Designing a helical minibinder for a DUF3168 protein

The target is a DUF3168 domain-containing protein, or possibly one domain of it, and the binder has 93 residues.

Target sequence: MIEIHLNTRLAPLVDGRLYPGVAPEGAAKPYLVYTVVSQPQSFTLSGPDGGGDANVQVTCWSDDHVEALQTAQALLEEATRSGAEGFGCAGAQRVPDDHDAGLYGIGWEFTLTPLE

Starting design: QKKKKKNEKEKNEIIYKFYKKQIIEDKKQIKKNALELKILKFLIKIAKNNGDDSEEILKKLKRKYRYFKRKYKRTIKSYFFDMKIAIKIAKKQ

A model of the two together, with the target as the first chain:
């Protein structure tokens, strides 16, 4: 399951504060929120290895702008690291920043290929 | 205090460098998305012209087109946002 590998690889970046979909109220900063995004299974034109790829949006949130950026950079570096366990990264696409309720949200949509 | 002023300058440098790098990546992604949309638009046209009434093929192509169109619009938003932040920080220097 991609969620297990996301937790194993990404939760250490934020001291375990990785949340599916929405963070708990009052969550300590920084934290990561992820959403597994559905996409058409068959990219017949591009020919990805069709049974495995997942699109995952991961956003880093913090009330300090520099902290959000640095955490987001660490997220990108870990998610795209060569030879890492659980999944490979076929792409990372920036999502628009979201500055909401005094928080800075910075993230990517990753195209992840499960390994093994 | 002088330590606070030095720290704020360092913070602004970190922010500026991040968004400058992102602007470069945003431009690359915009070109990539535009090309993908162009190819999909062409393939949809071919499918219609060949009398490929297989609605499954046409539906798949149109779904893929909508997906990449959303990605394209999101990257353009990121580009303009990144530019706005970088300019704002540059004016503070």
């Amino acid at each position: 399951m991609i969620e297990i590998h996301l937790n194993t690889r990404l939760a250490p970046l934020v001291d375990g504060r990785l949340y599916p979909g929405v963070a708990p109220e009052g969550a300590a900063k920084p934290y990561l929120v992820y959403t597994v995004v559905s996409q058409p299974q068959s990219f017949t034109l591009s020919g990805p290895d069709g049974g495995g790829d997942a699109n995952v949006q991961v956003t880093c949130w913090s009330d300090d702008h520099v902290e959000a950026l640095q955490t987001a950079q660490a997220l990108l570096e870990e998610a795209t690291r060569s030879g890492a366990e659980g999944f490979g990264c076929a792409g990372a696409q920036r999502v628009p920043d979201d500055h909401d309720a005094g928080l800075y949200g910075i993230g990517w949509e990753f195209t992840l290929t499960p390994l093994e | 205090q002088k330590k606070k002023k030095k720290n704020e300058k360092e913070k602004n440098e970190i922010i500026y460098k991040f968004y400058k790098k992102q602007i470069i990546e945003d431009k690359k992604q915009i070109k990539k998305n535009a090309l993908e949309l162009k190819i999909l638009k062409f393939l949809i046209k071919i499918a219609k012209n060949n009398g490929d009434d297989s609605e499954e093929i046409l539906k798949k192509l149109k779904r893929k087109y909508r997906y990449f169109k959303r990605k394209y619009k999101r990257t353009i938003k990121s580009y303009f946002f990144d530019m706005k932040i970088a300019i704002k920080i540059a004016k503070k220097q």

The binder rests two helices on the target. Helix 1 lays I14, I15, F18 and Y19 against the target helix carrying H65, V66 and L69. Helix 2 crosses the target's strands and loops, meeting F43, N55, E109 and the stretch from Q93 to H99.

All structures here, and all verdicts on whether a change strengthens, weakens or preserves binding, are computed rather than measured. Each step alters the template, the best design so far. Changes always name binder residues.

What does Y67H do in helix 2?

Result: Computed binding stays about level, and the template stands. The tyrosine packs against the target's Q39 and F43 and hydrogen-bonds to N55 and E109, whereas histidine only grazes N55. Those tyrosine contacts apparently bring little net benefit.

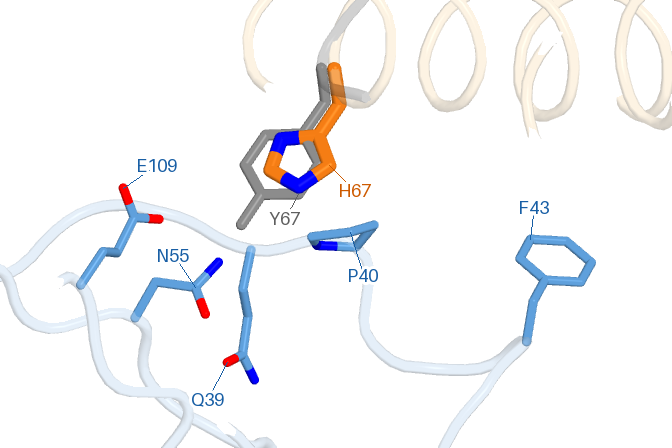
Y67H near target Q39, F43, N55 and E109, with the old side chain gray, the new one orange and target residues blue. Only one of the repeated predictions is pictured each time, with dashes for its possible hydrogen bonds; some don't hold up in repeat predictions, and the text doesn't count them.

How do K77R and S78F fare together?

Result: They make little difference by the score and are not kept. Arginine loses the lysine's contact with target P96. Phenylalanine trades serine's hydrogen bond to the V95 backbone for packing along R94, V95 and P96. The pose shifts and binder T75 loses its bond to Q93, so gains and losses may cancel.

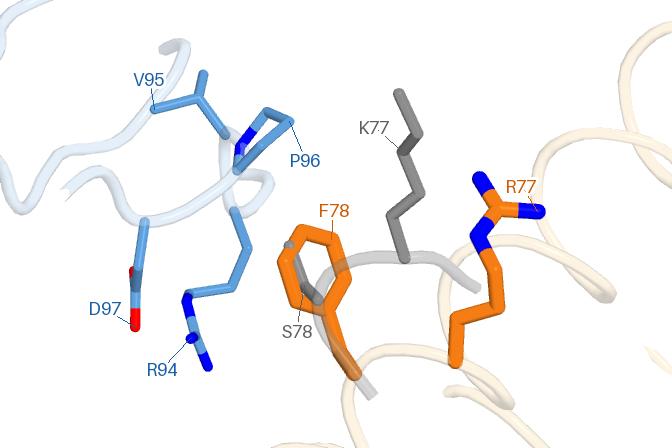
S78F and K77R beside target R94, V95, P96 and D97.

What about Y19R with Q29R in helix 1?

Result: The pair is expected to hurt and is dropped. In the template, Y19 hydrogen-bonds to target H65 and D97 and packs against H65 and L69, while Q29 touches Q93. Flexible, charged arginine may replace the ring poorly, but the variant cannot be placed reliably and either change could be responsible.

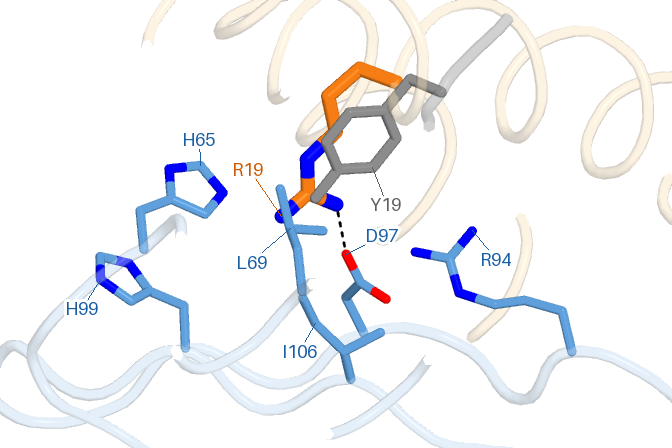
Y19R with target H65, L69 and D97.

What happens with I14A?

Result: The variant is predicted to bind more weakly, so I14 stays. Isoleucine covers target V66, and with alanine no dependable pose emerges. A methyl group is probably too short to bury this hydrophobic spot.

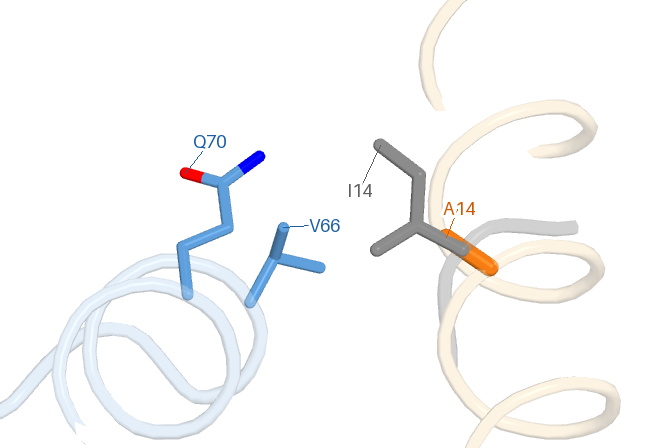
I14A next to target V66 and Q70.

What follows from K11L and K64Y, one in each helix?

Result: Computed binding goes down, and both are discarded. Binder K11 forms a salt bridge with target D64 and leans on V66, while binder K64 packs against F43 and hydrogen-bonds to S46. Leucine cannot make that salt bridge, a plausible cost, though the uncertain pose leaves the cause open.

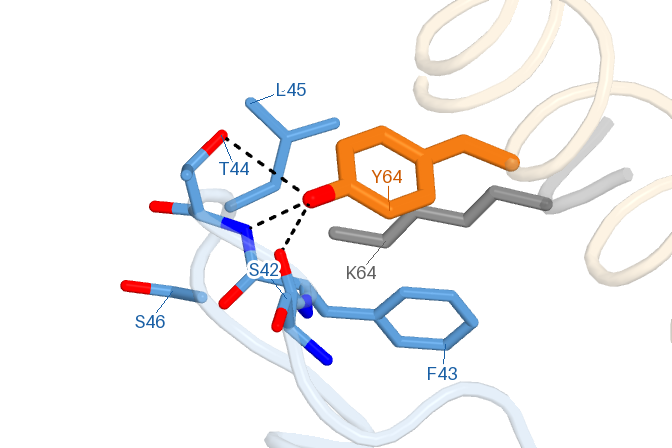
K64Y near target F43, L45 and S46.

How does Y19F compare with the template?

Result: It is inferior by the score and is set aside. Phenylalanine keeps the ring but lacks the hydroxyl available for hydrogen bonding to target H65 and D97, and the binder no longer docks convincingly. Since this change comes alone, it suggests that the hydroxyl itself matters.

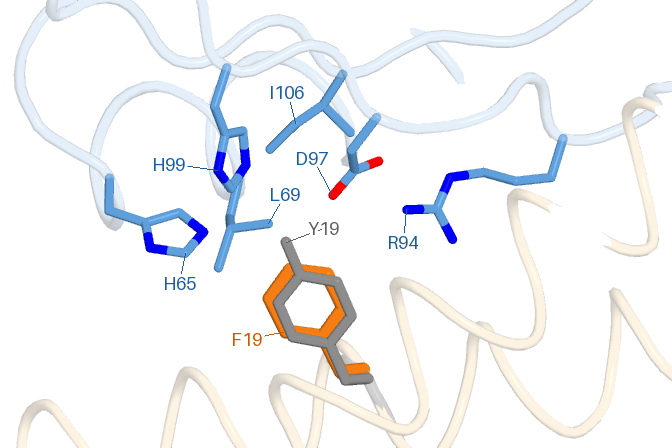
Y19F, laid onto the earlier design's pose, with target H65, L69 and D97.

What is the effect of I15T plus F18L?

Result: The combination is predicted to diminish binding and is not adopted. I15 nestles against target H65, V66 and L69, and F18 against L69 and I106. Both replacements are smaller and threonine is polar, which likely thins the hydrophobic contact. No trustworthy pose shows which matters more.

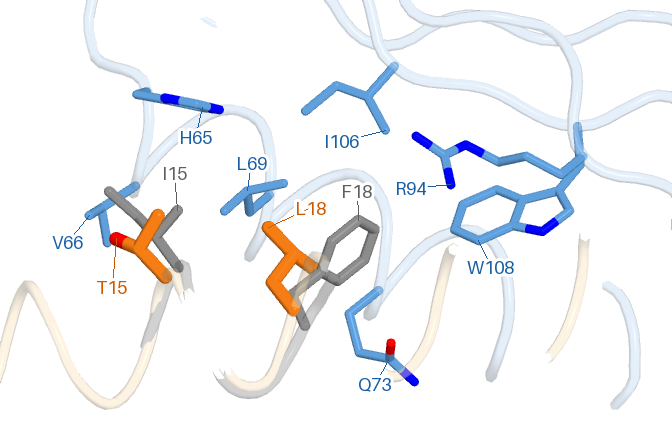
F18L and I15T, laid onto the earlier design's pose, with target H65, V66, L69 and I106.

How does the design respond to K11F and Y19W?

Result: It is predicted to bind more weakly, with an unresolved pose, and the template remains. Phenylalanine gives up the charge facing target D64, while tryptophan puts a larger ring with no hydroxyl beside H65 and D97. Either could explain the decline.

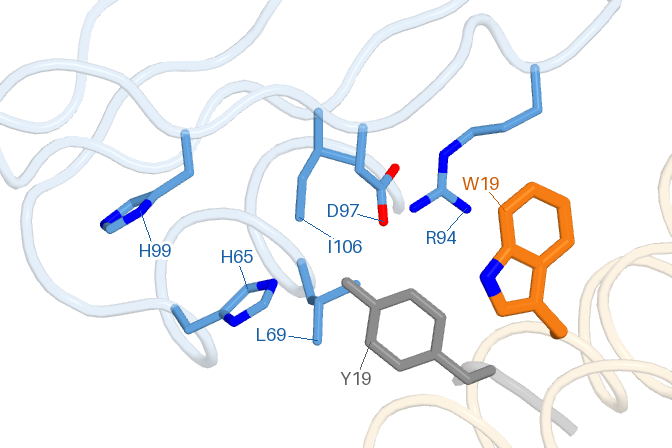
Y19W among target H65, L69 and D97.

What comes of K64R with F81Y?

Result: Predicted binding is essentially unchanged, and neither is kept. Arginine still packs against target F43 but lacks the hydrogen bond to S46. Tyrosine retains the contact with D97 but not with H99. The lost contacts appear to be minor ones.

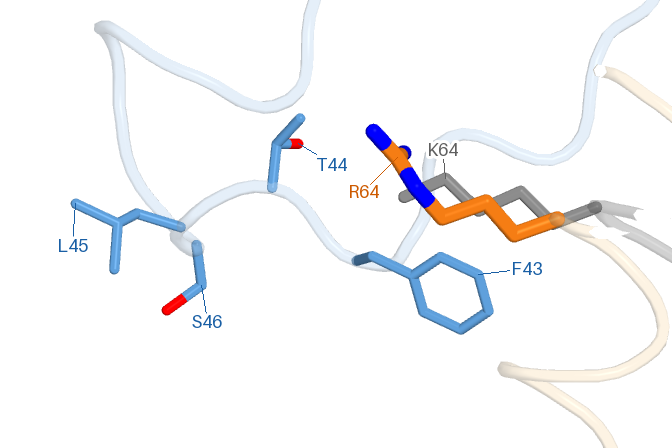
K64R beside target F43 and S46.

What does I15Q do on its own?

Result: It is expected to hurt, so isoleucine stays. The variant has no well-defined placement. Glutamine brings a polar amide to the site against target H65, V66 and L69, where burying it would probably be costly. The earlier threonine result fits this reading.

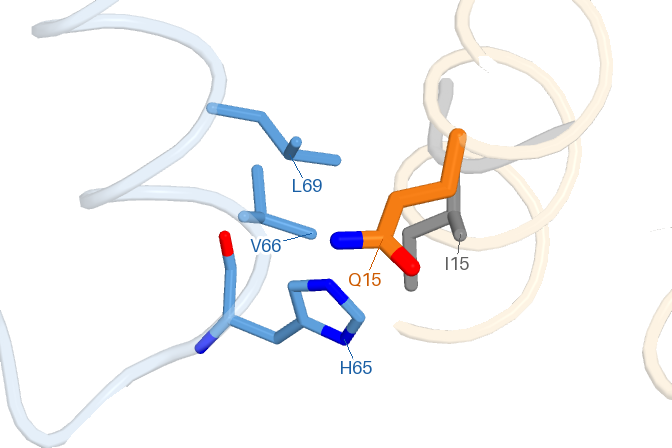
I15Q, laid onto the earlier design's pose, with target H65, V66 and L69.

Where do K11I and Q29E lead?

Result: Computed binding goes down, and the pair is dropped. Isoleucine cannot pair with target D64, glutamate adds a charge beside Q93, and the pose becomes doubtful. Every hydrophobic replacement for K11 has scored lower, which hints that its charge matters, but each came with another change.

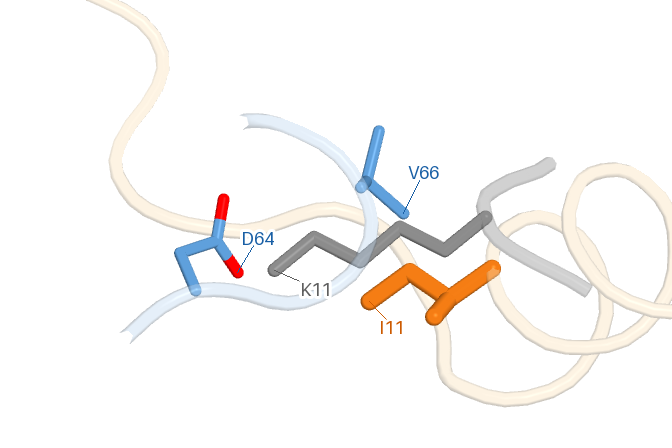
K11I with target D64 and V66.

What happens when K71Y accompanies S78Q?

Result: The variant is comparable by the score, so the template holds. Tyrosine keeps the packing against target Q93 without the lysine's hydrogen bonds. Glutamine rests on R94 instead of bonding to the V95 backbone, and binder K64 picks up a contact with S42. These hydrogen bonds seem replaceable by packing.

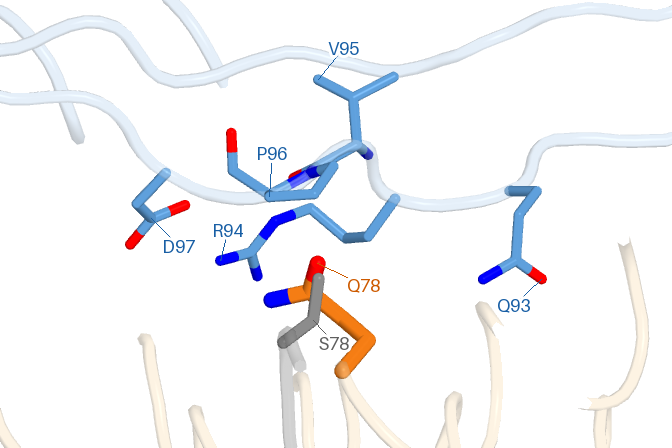
S78Q beside target Q93, R94 and V95.

What about Y67N together with K71L?

Result: The pair is predicted to boost binding and becomes the template. Asparagine keeps just the hydrogen bond to target N55. Leucine gives up bonding to Q93 and packs against both Q93 and E109. Nearby, binder N33 gains a hydrogen bond to Q93, R70 a salt bridge with E109, and R74 a contact with V95. More compact side chains may let these neighbors settle onto the strands, though neither change can be credited alone.

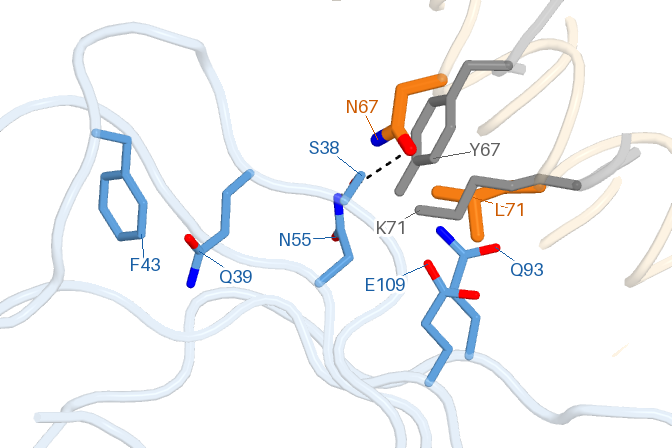
Y67N and K71L with target N55, Q93 and E109.

How do Q29H and D82K fare?

Result: Computed binding goes down sharply, and both are discarded. Q29 touches target Q93, and D82 forms a salt bridge with R94 despite lying near the like-charged D97. Lysine would face R94 with another positive charge. That repulsion is a likely cause, but no reliable pose confirms it and histidine may contribute.

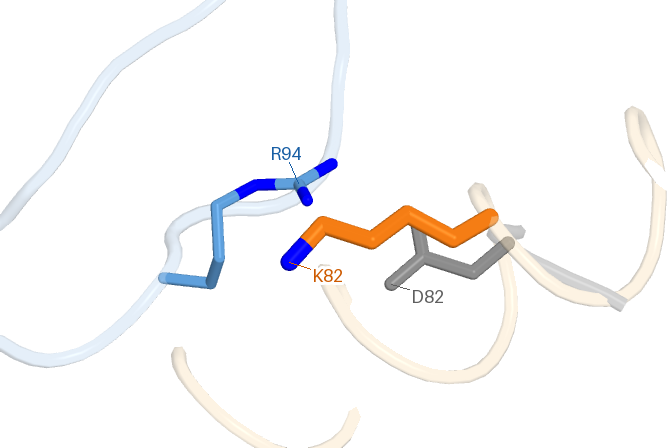
D82K, laid onto the earlier design's pose, with target R94.

What is the effect of R63A and N67S?

Result: The variant is inferior by the score and is not kept. R63 only brushes target P40, and N67 bonds to N55; neither replacement holds a lasting contact. Binder N33 and R74 also lose hydrogen bonds to Q93 and Q57. Serine may be too short to support this polar network, although R63A could share the blame.

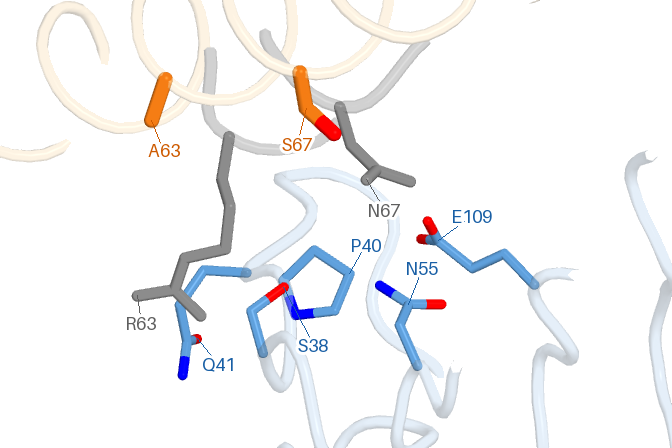
N67S and R63A near target P40, N55 and E109.

How does I14L compare?

Result: Computed binding hardly moves, and I14 remains. Leucine touches target V66 and Q70 only lightly, and binder Y19 loses its packing against L69. Given the alanine result, hydrophobic bulk seems more important here than exact shape.

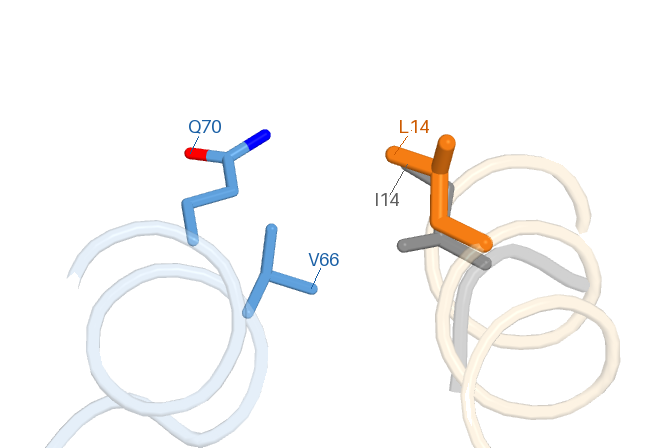
I14L next to target V66 and Q70.

What does S78A do?

Result: It is expected to help and joins the template. Serine, which in the preceding template hydrogen-bonds to the backbone of target R94 and V95, gives way to a methyl group packed against R94, V95 and P96. Alanine favors helices and has no hydroxyl to strip of water. Phenylalanine and glutamine brought no gain in earlier pairs, so a small nonpolar group may fit best.

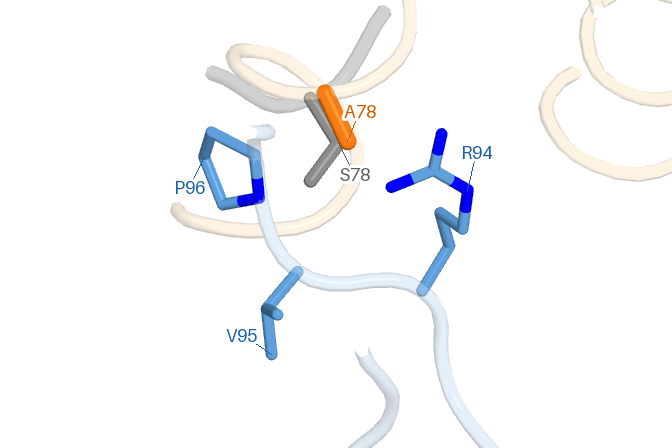
S78A against target R94, V95 and P96.

What follows from I15H with Y19V?

Result: The variant is predicted to bind far more weakly and is dropped, its placement uncertain. Histidine puts a polar ring by target V66 and L69, while valine cannot hydrogen-bond to H65 or D97. Both positions proved sensitive alone, so both changes probably contribute.

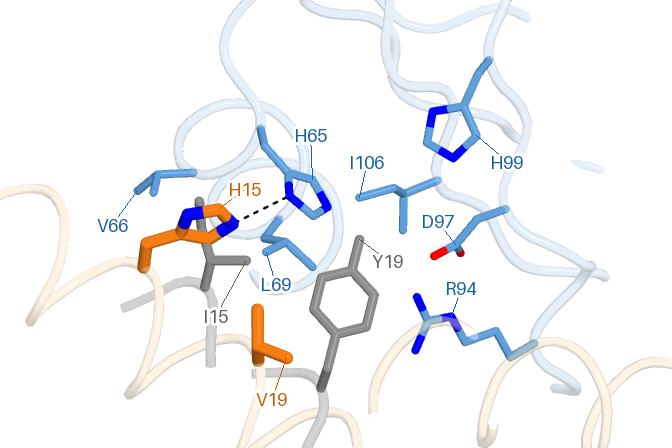
Y19V and I15H with target H65, V66, L69 and D97.

What comes of K32Q and R74Q?

Result: The design is predicted to bind more tightly, and both changes are carried forward. Position 32 has no stable target contact before or after. Q74 keeps the arginine's bond to target Q57 and packing against V95, and replaces the E109 salt bridge with a hydrogen bond. Binder Q22 switches from bonding to packing against R94, D26 also meets R94, and R70 reaches V37. With R70 already pairing with E109, a neutral amide may suffice at 74, but the two changes are not tested separately.

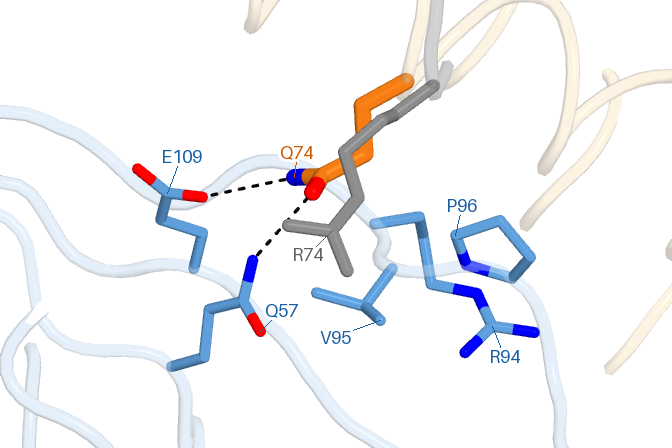
R74Q with target Q57, V95 and E109.

The best design overall carries K32Q, Y67N, K71L, R74Q and S78A. It is far superior to the start by the score, and its interface is predicted with confidence.

Final design: QKKKKKNEKEKNEIIYKFYKKQIIEDKKQIKQNALELKILKFLIKIAKNNGDDSEEILKKLKRKYRNFKRLYKQTIKAYFFDMKIAIKIAKKQ

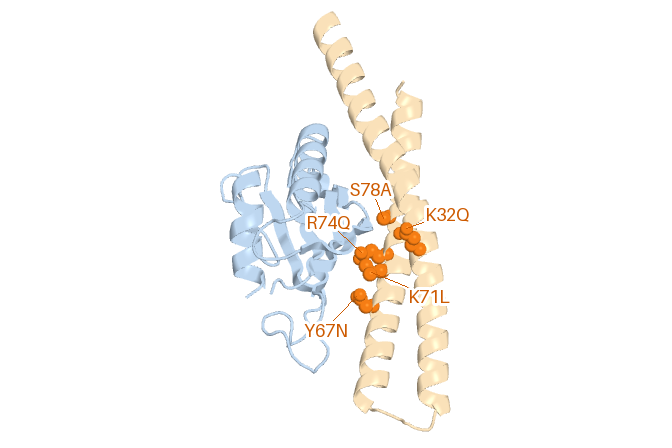
The whole final complex, with the target pale blue, the binder pale orange and side chains that differ from the start as orange spheres.

On helix 1, the predictions favor a hydrophobic face against target V66 and L69: isoleucine or leucine at 14, isoleucine at 15, and tyrosine at 19, whose hydroxyl can reach H65 and D97. Paired changes also support keeping F18, and K11 opposite D64, though less firmly.

On helix 2, they favor compact side chains: amides at 67 and 74 for target N55, Q57 and E109, leucine at 71 against Q93, and alanine at 78 against R94 through P96. Binder R70 and D82 supply opposite charges to E109 and R94. The predictions argue against shrinking 14 to alanine, making 15 polar, replacing Y19 and, more tentatively, shortening 67 to serine or placing a positive charge at 82.